Mutational analysis of a nanobody designed against a superinfection exclusion protein

A phenylalanine in a loop, next to a proline, marked the binding site on the target, the superinfection exclusion protein of Alkanindiges hydrocarboniclasticus. The site also included a tryptophan and a tyrosine on strands, together with several acidic side chains. The binder was a nanobody (VHH). All structures and binding outcomes described here were computed, and none was measured in an assay.

Target sequence: MTGSKPDNNTAINNQAGNFKNPLRVWWIPQFPMDEPFYVAVNTVEEGRLIMDTLAKYDIFQFENRIKPDYSNAGGLEEFEDGEWHEWQNEEGDTIDDLLRAEAGV

Starting nanobody sequence: QVQLVESGGGLVQAGGSLRLSCAASGNIFDYSIVGWYRQTPGSQRELVATILLRRGSDAGNTNYVDSVKGRFTISGDNAKNTVYLQMSSLKPEDTAVYYCNLLDLSGGPSKMKKYWGQGTQVTVSS

Residues were numbered sequentially along each chain, not by an antibody scheme. In the starting model, binder Ile33, Tyr37 and Thr50 lay against target Phe31, and binder Tyr37 and Trp116 met target Pro32. Binder Tyr31 and Pro109 rested on target Trp26. Binder Arg54, Arg55 and Lys114 formed salt bridges with target Glu86, Asp97 and Asp34, respectively. Each mutant was made from, and compared with, the current lead, initially the starting design.

(1) The Lys111Ile form of the binder was predicted to grip the target less tightly. Lys111, in CDR3, had made no consistent contact with the target, and the mutant could not be placed on the target with confidence. The contacts therefore did not explain the loss, and the lysine was kept.

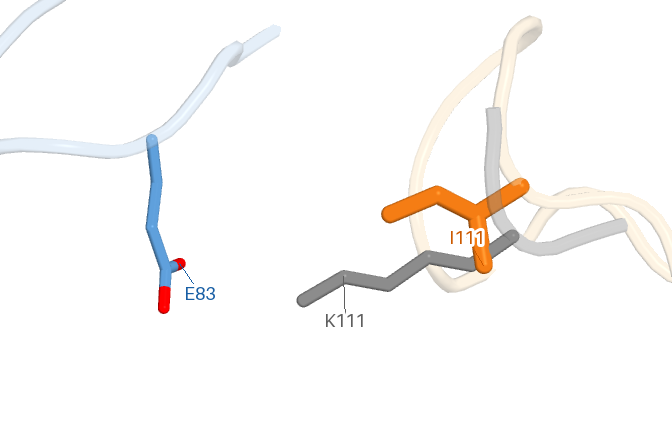
Lys111Ile is laid onto the earlier design's pose near target Glu83, with the old side chain gray, the new one orange and target residues blue. Here and below, any dashes link polar atoms that lie close in one sampled model; the description keeps to bonds found in a majority of the models.

(2) The predicted consequence of Pro109Ser was strengthened binding. In CDR3, the proline had rested against target Trp26 and Glu77. Serine kept the Trp26 contact, hydrogen-bonded to target Tyr38 and Glu77, and added a backbone hydrogen bond to Glu77. Unlike proline, serine offers both a hydroxyl and a backbone NH, which probably suited these polar partners. Elsewhere, binder Tyr31 gained hydrogen bonds to target Trp26 and Glu77, while binder Tyr37 lost its hold on target Phe31. This mutant became the current lead.

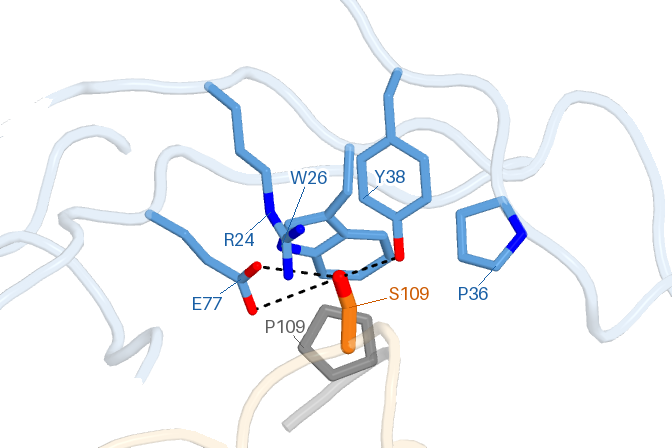
Pro109Ser is shown with target Arg24, Trp26, Pro36, Tyr38 and Glu77.

(3) The Tyr31Ser/Gly108Trp mutant showed a large loss of predicted affinity. Tyr31, in CDR1, had hydrogen-bonded to target Trp26 and Glu77 and lain against Glu86, whereas Gly108, in CDR3, had only grazed target Glu77 and Trp84. No reliable binding mode emerged. Serine's shorter reach or tryptophan's bulk could have been responsible, and neither mutation was kept.

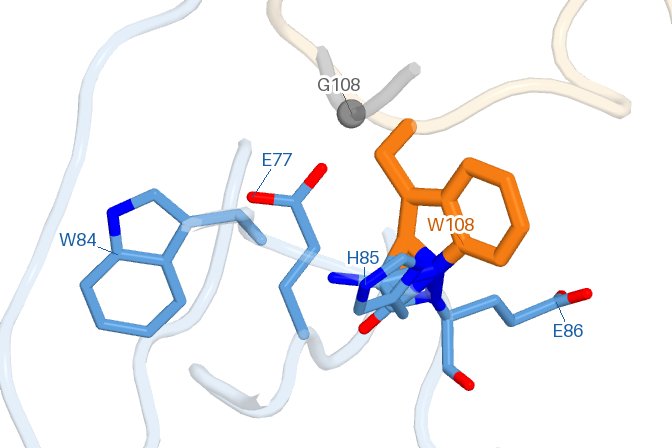
Gly108Trp is shown with target Glu77, Trp84, His85 and Glu86.

(4) The Ile33Leu/Gly108Asp form was predicted to hold the target far less tightly. Ile33, in CDR1, had touched both target Trp26 and Phe31, and the mutant's placement was uncertain. Leucine's different branching may have fitted these rings poorly, or the aspartate may have been repelled by target Glu77. Both mutations were dropped.

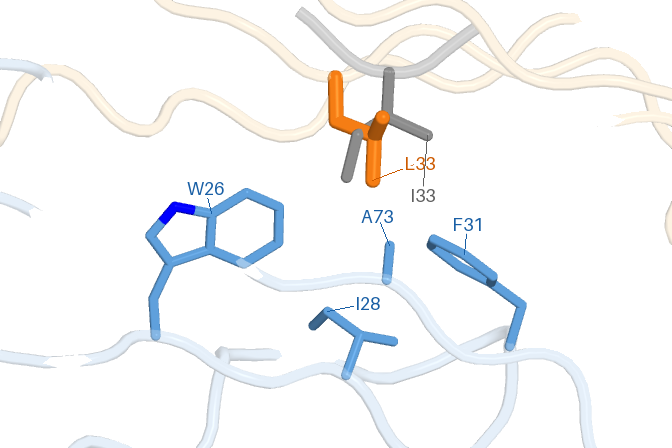
Ile33Leu is shown with target Trp26, Ile28, Phe31 and Ala73.

(5) The computed consequence of Gly108Tyr with Met112Lys was greatly weakened binding. Met112, in CDR3, had lain along target Asp34 and Pro36, and the mutant gave no dependable model of the complex. The pair put a ring where there had been no side chain and a charge in place of a nonpolar contact. Their effects could not be separated, and the current lead was unchanged.

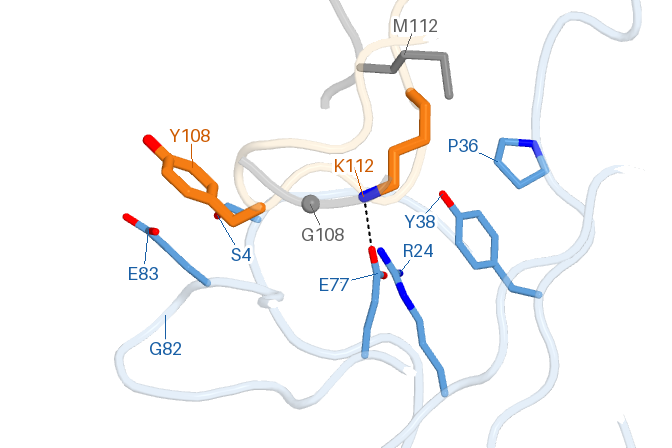
Gly108Tyr and Met112Lys are shown with target residues including Arg24, Pro36, Tyr38 and Glu77.

(6) The Lys113His mutant lost predicted affinity. Neither residue at this CDR3 position made a lasting contact with the target, so the interface offered no direct explanation. Reduced positive charge near an acidic site was one possible cause. The lysine was retained.

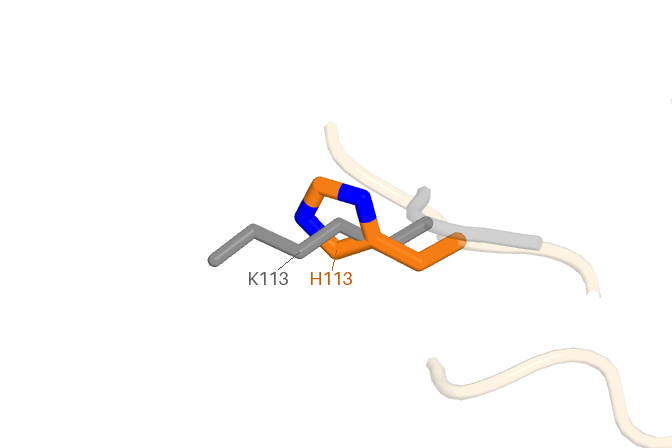
Lys113His is shown with no target residue close enough to be drawn.

(7) The Arg55Met form was expected to grip the target less tightly. In the current lead, this CDR2 arginine leaned on target Gln88 and hydrogen-bonded to the backbone of target Gly92. Methionine made no persistent contact, plausibly because its side chain had neither a charge nor a hydrogen-bond donor. The mutation was not carried forward.

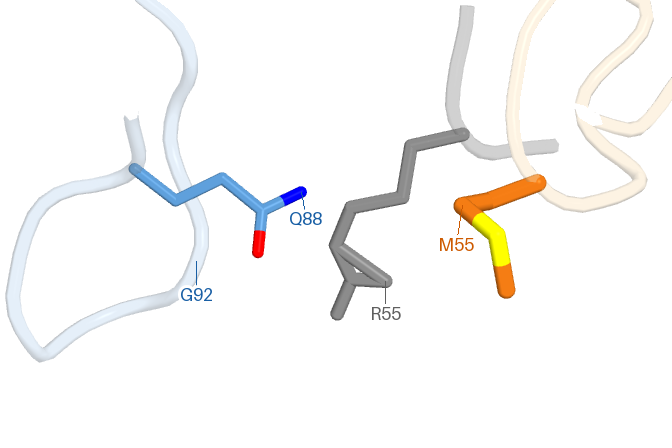
Arg55Met is shown with target Gln88 and Gly92.

(8) Tyr31Asn together with Ser110Tyr resulted in much weaker predicted binding. Ser110, in CDR3, had hydrogen-bonded to target Arg24 and, through the backbone, to target Tyr38, while binder Tyr31 had engaged target Trp26, Glu77 and Glu86. The mutant could not be positioned reliably. Shortening one side chain or enlarging the other may have disrupted these contacts, and both mutations were discarded.

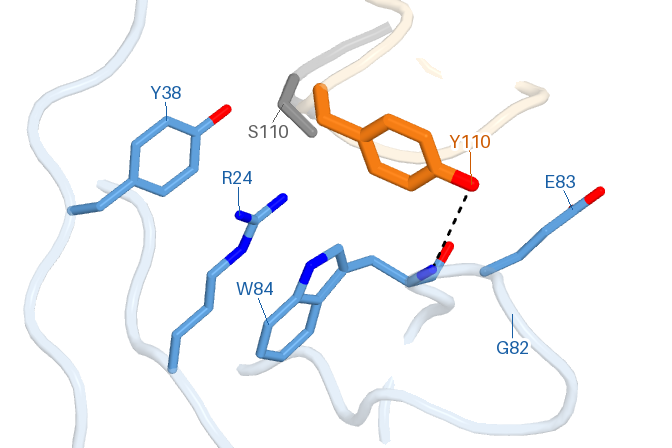
Ser110Tyr is shown with target Arg24, Tyr38, Gly82, Glu83 and Trp84.

(9) The Arg54Lys/Gly108Ser mutant showed a loss of predicted affinity. Arg54, in CDR2, had contacted target Glu86, hydrogen-bonded to Thr94 and formed a salt bridge with Asp96. Lysine paired with both acidic residues but lost Thr94, and binder Ser108 only brushed target Gly82. The nanobody also shifted, gaining some contacts but losing the hydrogen bonds from binder Tyr31 to target Glu77 and from binder Arg55 to target Gly92. The loss could not be assigned to either mutation, and the current lead stood.

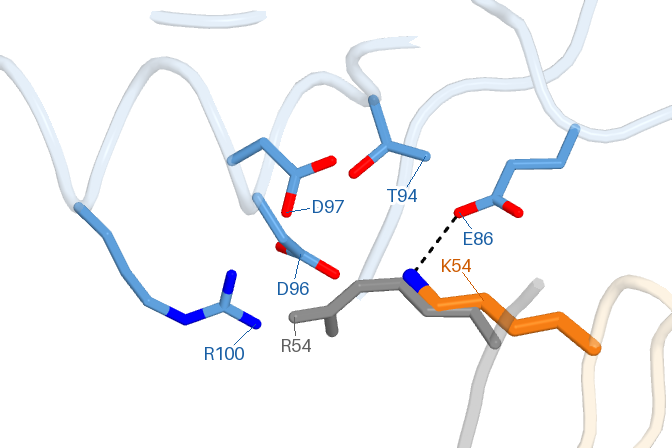
Arg54Lys is shown with target Glu86, Thr94, Asp96, Asp97 and Arg100.

(10) The Ser109Tyr form was predicted to grip the target far less tightly. The serine had sat against target Trp26 while hydrogen-bonding to Tyr38 and Glu77, and no convincing arrangement was found with tyrosine. Although tyrosine also bears a hydroxyl, its ring was probably too large to preserve those bonds. Serine was kept.

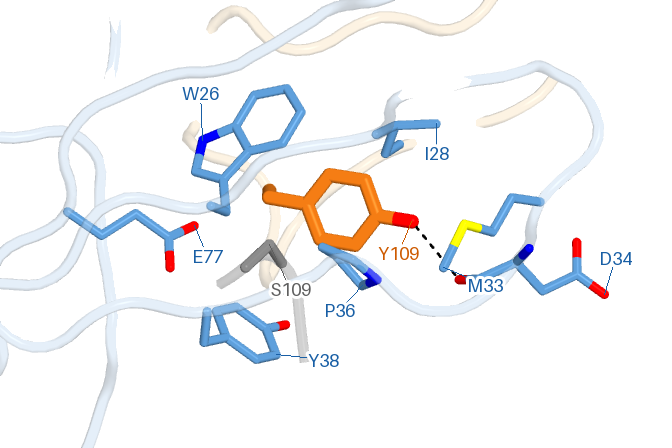
Ser109Tyr is shown with target residues including Trp26, Pro36, Tyr38 and Glu77.

(11) The modelled consequence of Asn101Val with Lys114Val was greatly strengthened binding. In CDR3, Asn101 had made no stable contact, whereas Val101 lay against target Phe31 and Pro32. Val114 exchanged the lysine's salt bridge with target Asp34 for close contact with Pro32 and Asp34. The nanobody shifted, and binder Tyr37 again touched target Phe31 and hydrogen-bonded to its backbone, although binder Tyr31 lost its hydrogen bonds. Better nonpolar enclosure of the target loop probably accounted for the gain, but this mutant did not separate the two valines' contributions. It became the current lead.

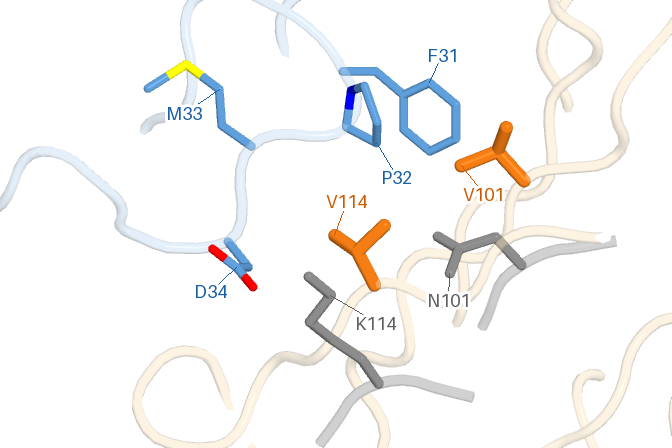
Asn101Val and Lys114Val are shown with target Phe31, Pro32, Met33 and Asp34.

(12) The Leu105Phe mutant showed a large drop in predicted affinity. Both side chains at this CDR3 position rested on target Trp26, and the mutant even added contacts from binder Leu47 to target Ser71 and from binder Arg54 to target Thr94. The contacts did not account for the result. Leucine was retained.

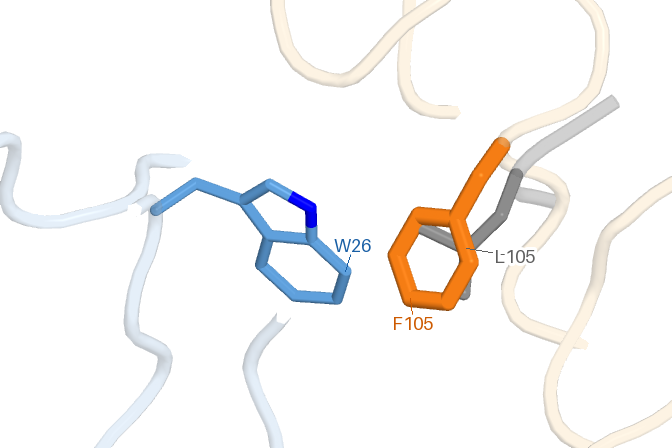
Leu105Phe is shown with target Trp26.

(13) The Val101Ala/Gly108Met form was computed to hold the target far less tightly. Binder Val101 had covered target Phe31 and Pro32, and binder Gly108 had scarcely reached target Glu77. The mutant's binding mode was unresolved. Alanine may have left a gap against the loop, or methionine may have crowded CDR3 or restricted its backbone. Neither was adopted.

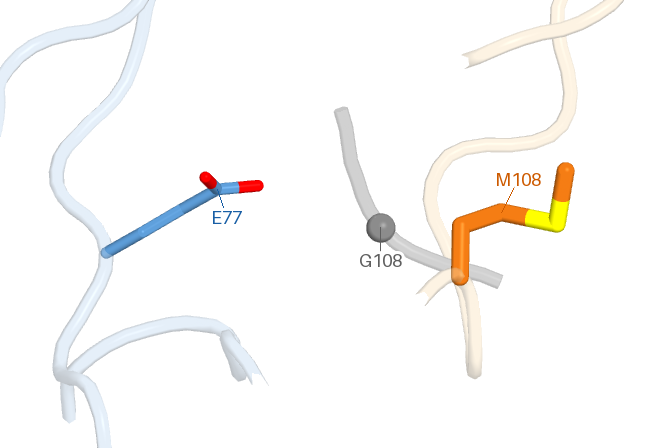
Gly108Met is shown with target Glu77.

(14) The predicted consequence of the reversion Ser109Pro was weakened binding. In the current lead, the serine hydrogen-bonded to target Arg24, Tyr38 and Glu77. Proline touched target Trp26 and Glu77 but made none of these bonds. This agreed with mutant 2 and suggested that the polar network still mattered alongside the two valines. Serine remained.

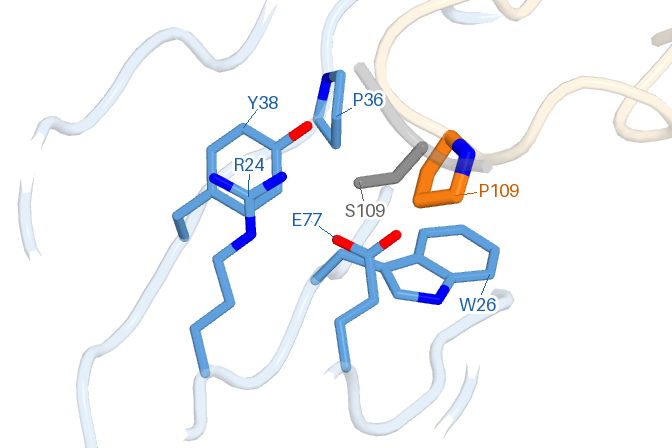
Ser109Pro is shown with target Arg24, Trp26, Pro36, Tyr38 and Glu77.

(15) The Val101Asp mutant showed a large loss of predicted affinity. Where valine had met target Phe31 and Pro32, aspartate only skimmed Pro32. In the framework, binder Tyr37 lost contact with target Pro32, as did binder Leu47 with target Phe31. A carboxylate is costly to bury against nonpolar rings, so this single mutation supported a hydrophobic role for position 101. Valine was kept.

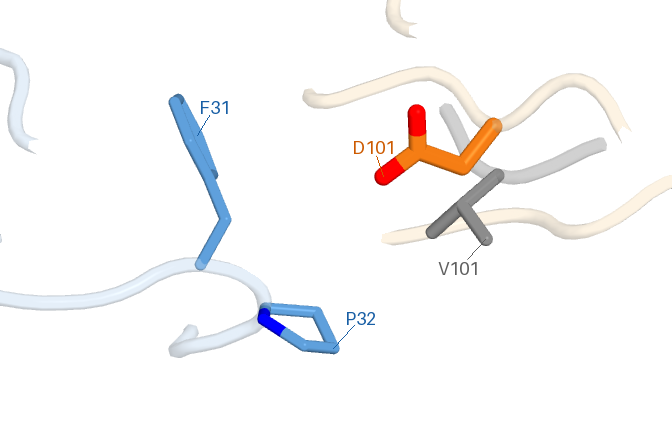
Val101Asp is shown with target Phe31 and Pro32.

(16) The Ser109Ile form was predicted to grip the target less tightly. Isoleucine lay against target Trp26, Pro36, Tyr38 and Glu77 but lacked the serine's hydrogen bonds to Arg24, Tyr38 and Glu77. Broader nonpolar contact apparently did not compensate for them, and the mutation was dropped.

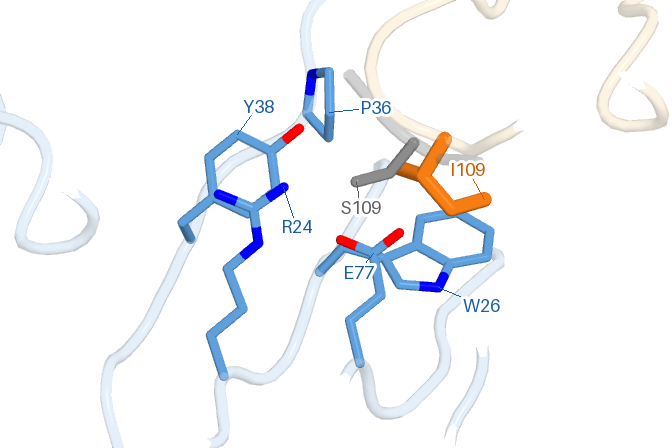
Ser109Ile is shown with target Arg24, Trp26, Pro36, Tyr38 and Glu77.

The best design overall was mutant 11, which carried Asn101Val, Pro109Ser and Lys114Val. It was predicted to bind far better than the starting design, and its interface was modelled with confidence.

Final nanobody sequence: QVQLVESGGGLVQAGGSLRLSCAASGNIFDYSIVGWYRQTPGSQRELVATILLRRGSDAGNTNYVDSVKGRFTISGDNAKNTVYLQMSSLKPEDTAVYYCVLLDLSGGSSKMKVYWGQGTQVTVSS

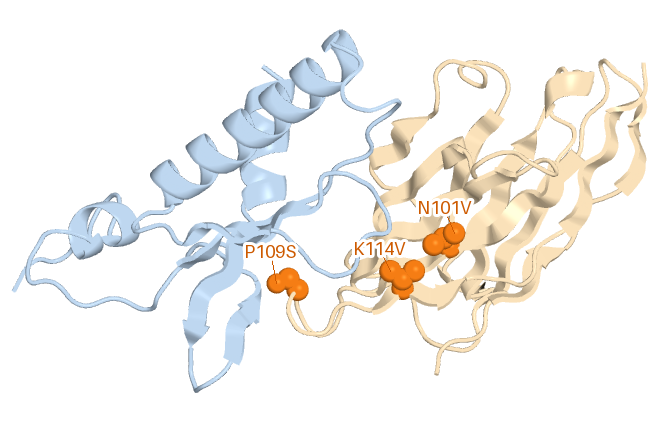
The whole final complex is shown with the target pale blue, the binder pale orange and the side chains that differ from the start as orange spheres.

Taken together, the predictions favored a nonpolar cradle for target Phe31 and Pro32, formed by binder Ile33, Tyr37, Leu47, Thr50, Val101, Leu103, Val114 and Trp116. Beside target Trp26, they favored a small hydrogen-bonding residue at binder position 109, where serine engaged target Arg24, Tyr38 and Glu77 and outperformed proline, isoleucine and tyrosine. They also favored keeping the binder's basic residues at positions 55, 111 and 113, although the last two had no consistent partner. In the final model, binder Arg54 and Arg55 paired with target Glu86, Asp96 and Asp97.

The predictions most clearly disfavored a negative charge at binder position 101 and aromatic rings at 105 and 109. Every mutant that replaced binder Gly108 or Tyr31 also fared worse, but each carried a second mutation, so the case for keeping glycine and tyrosine there was only suggestive.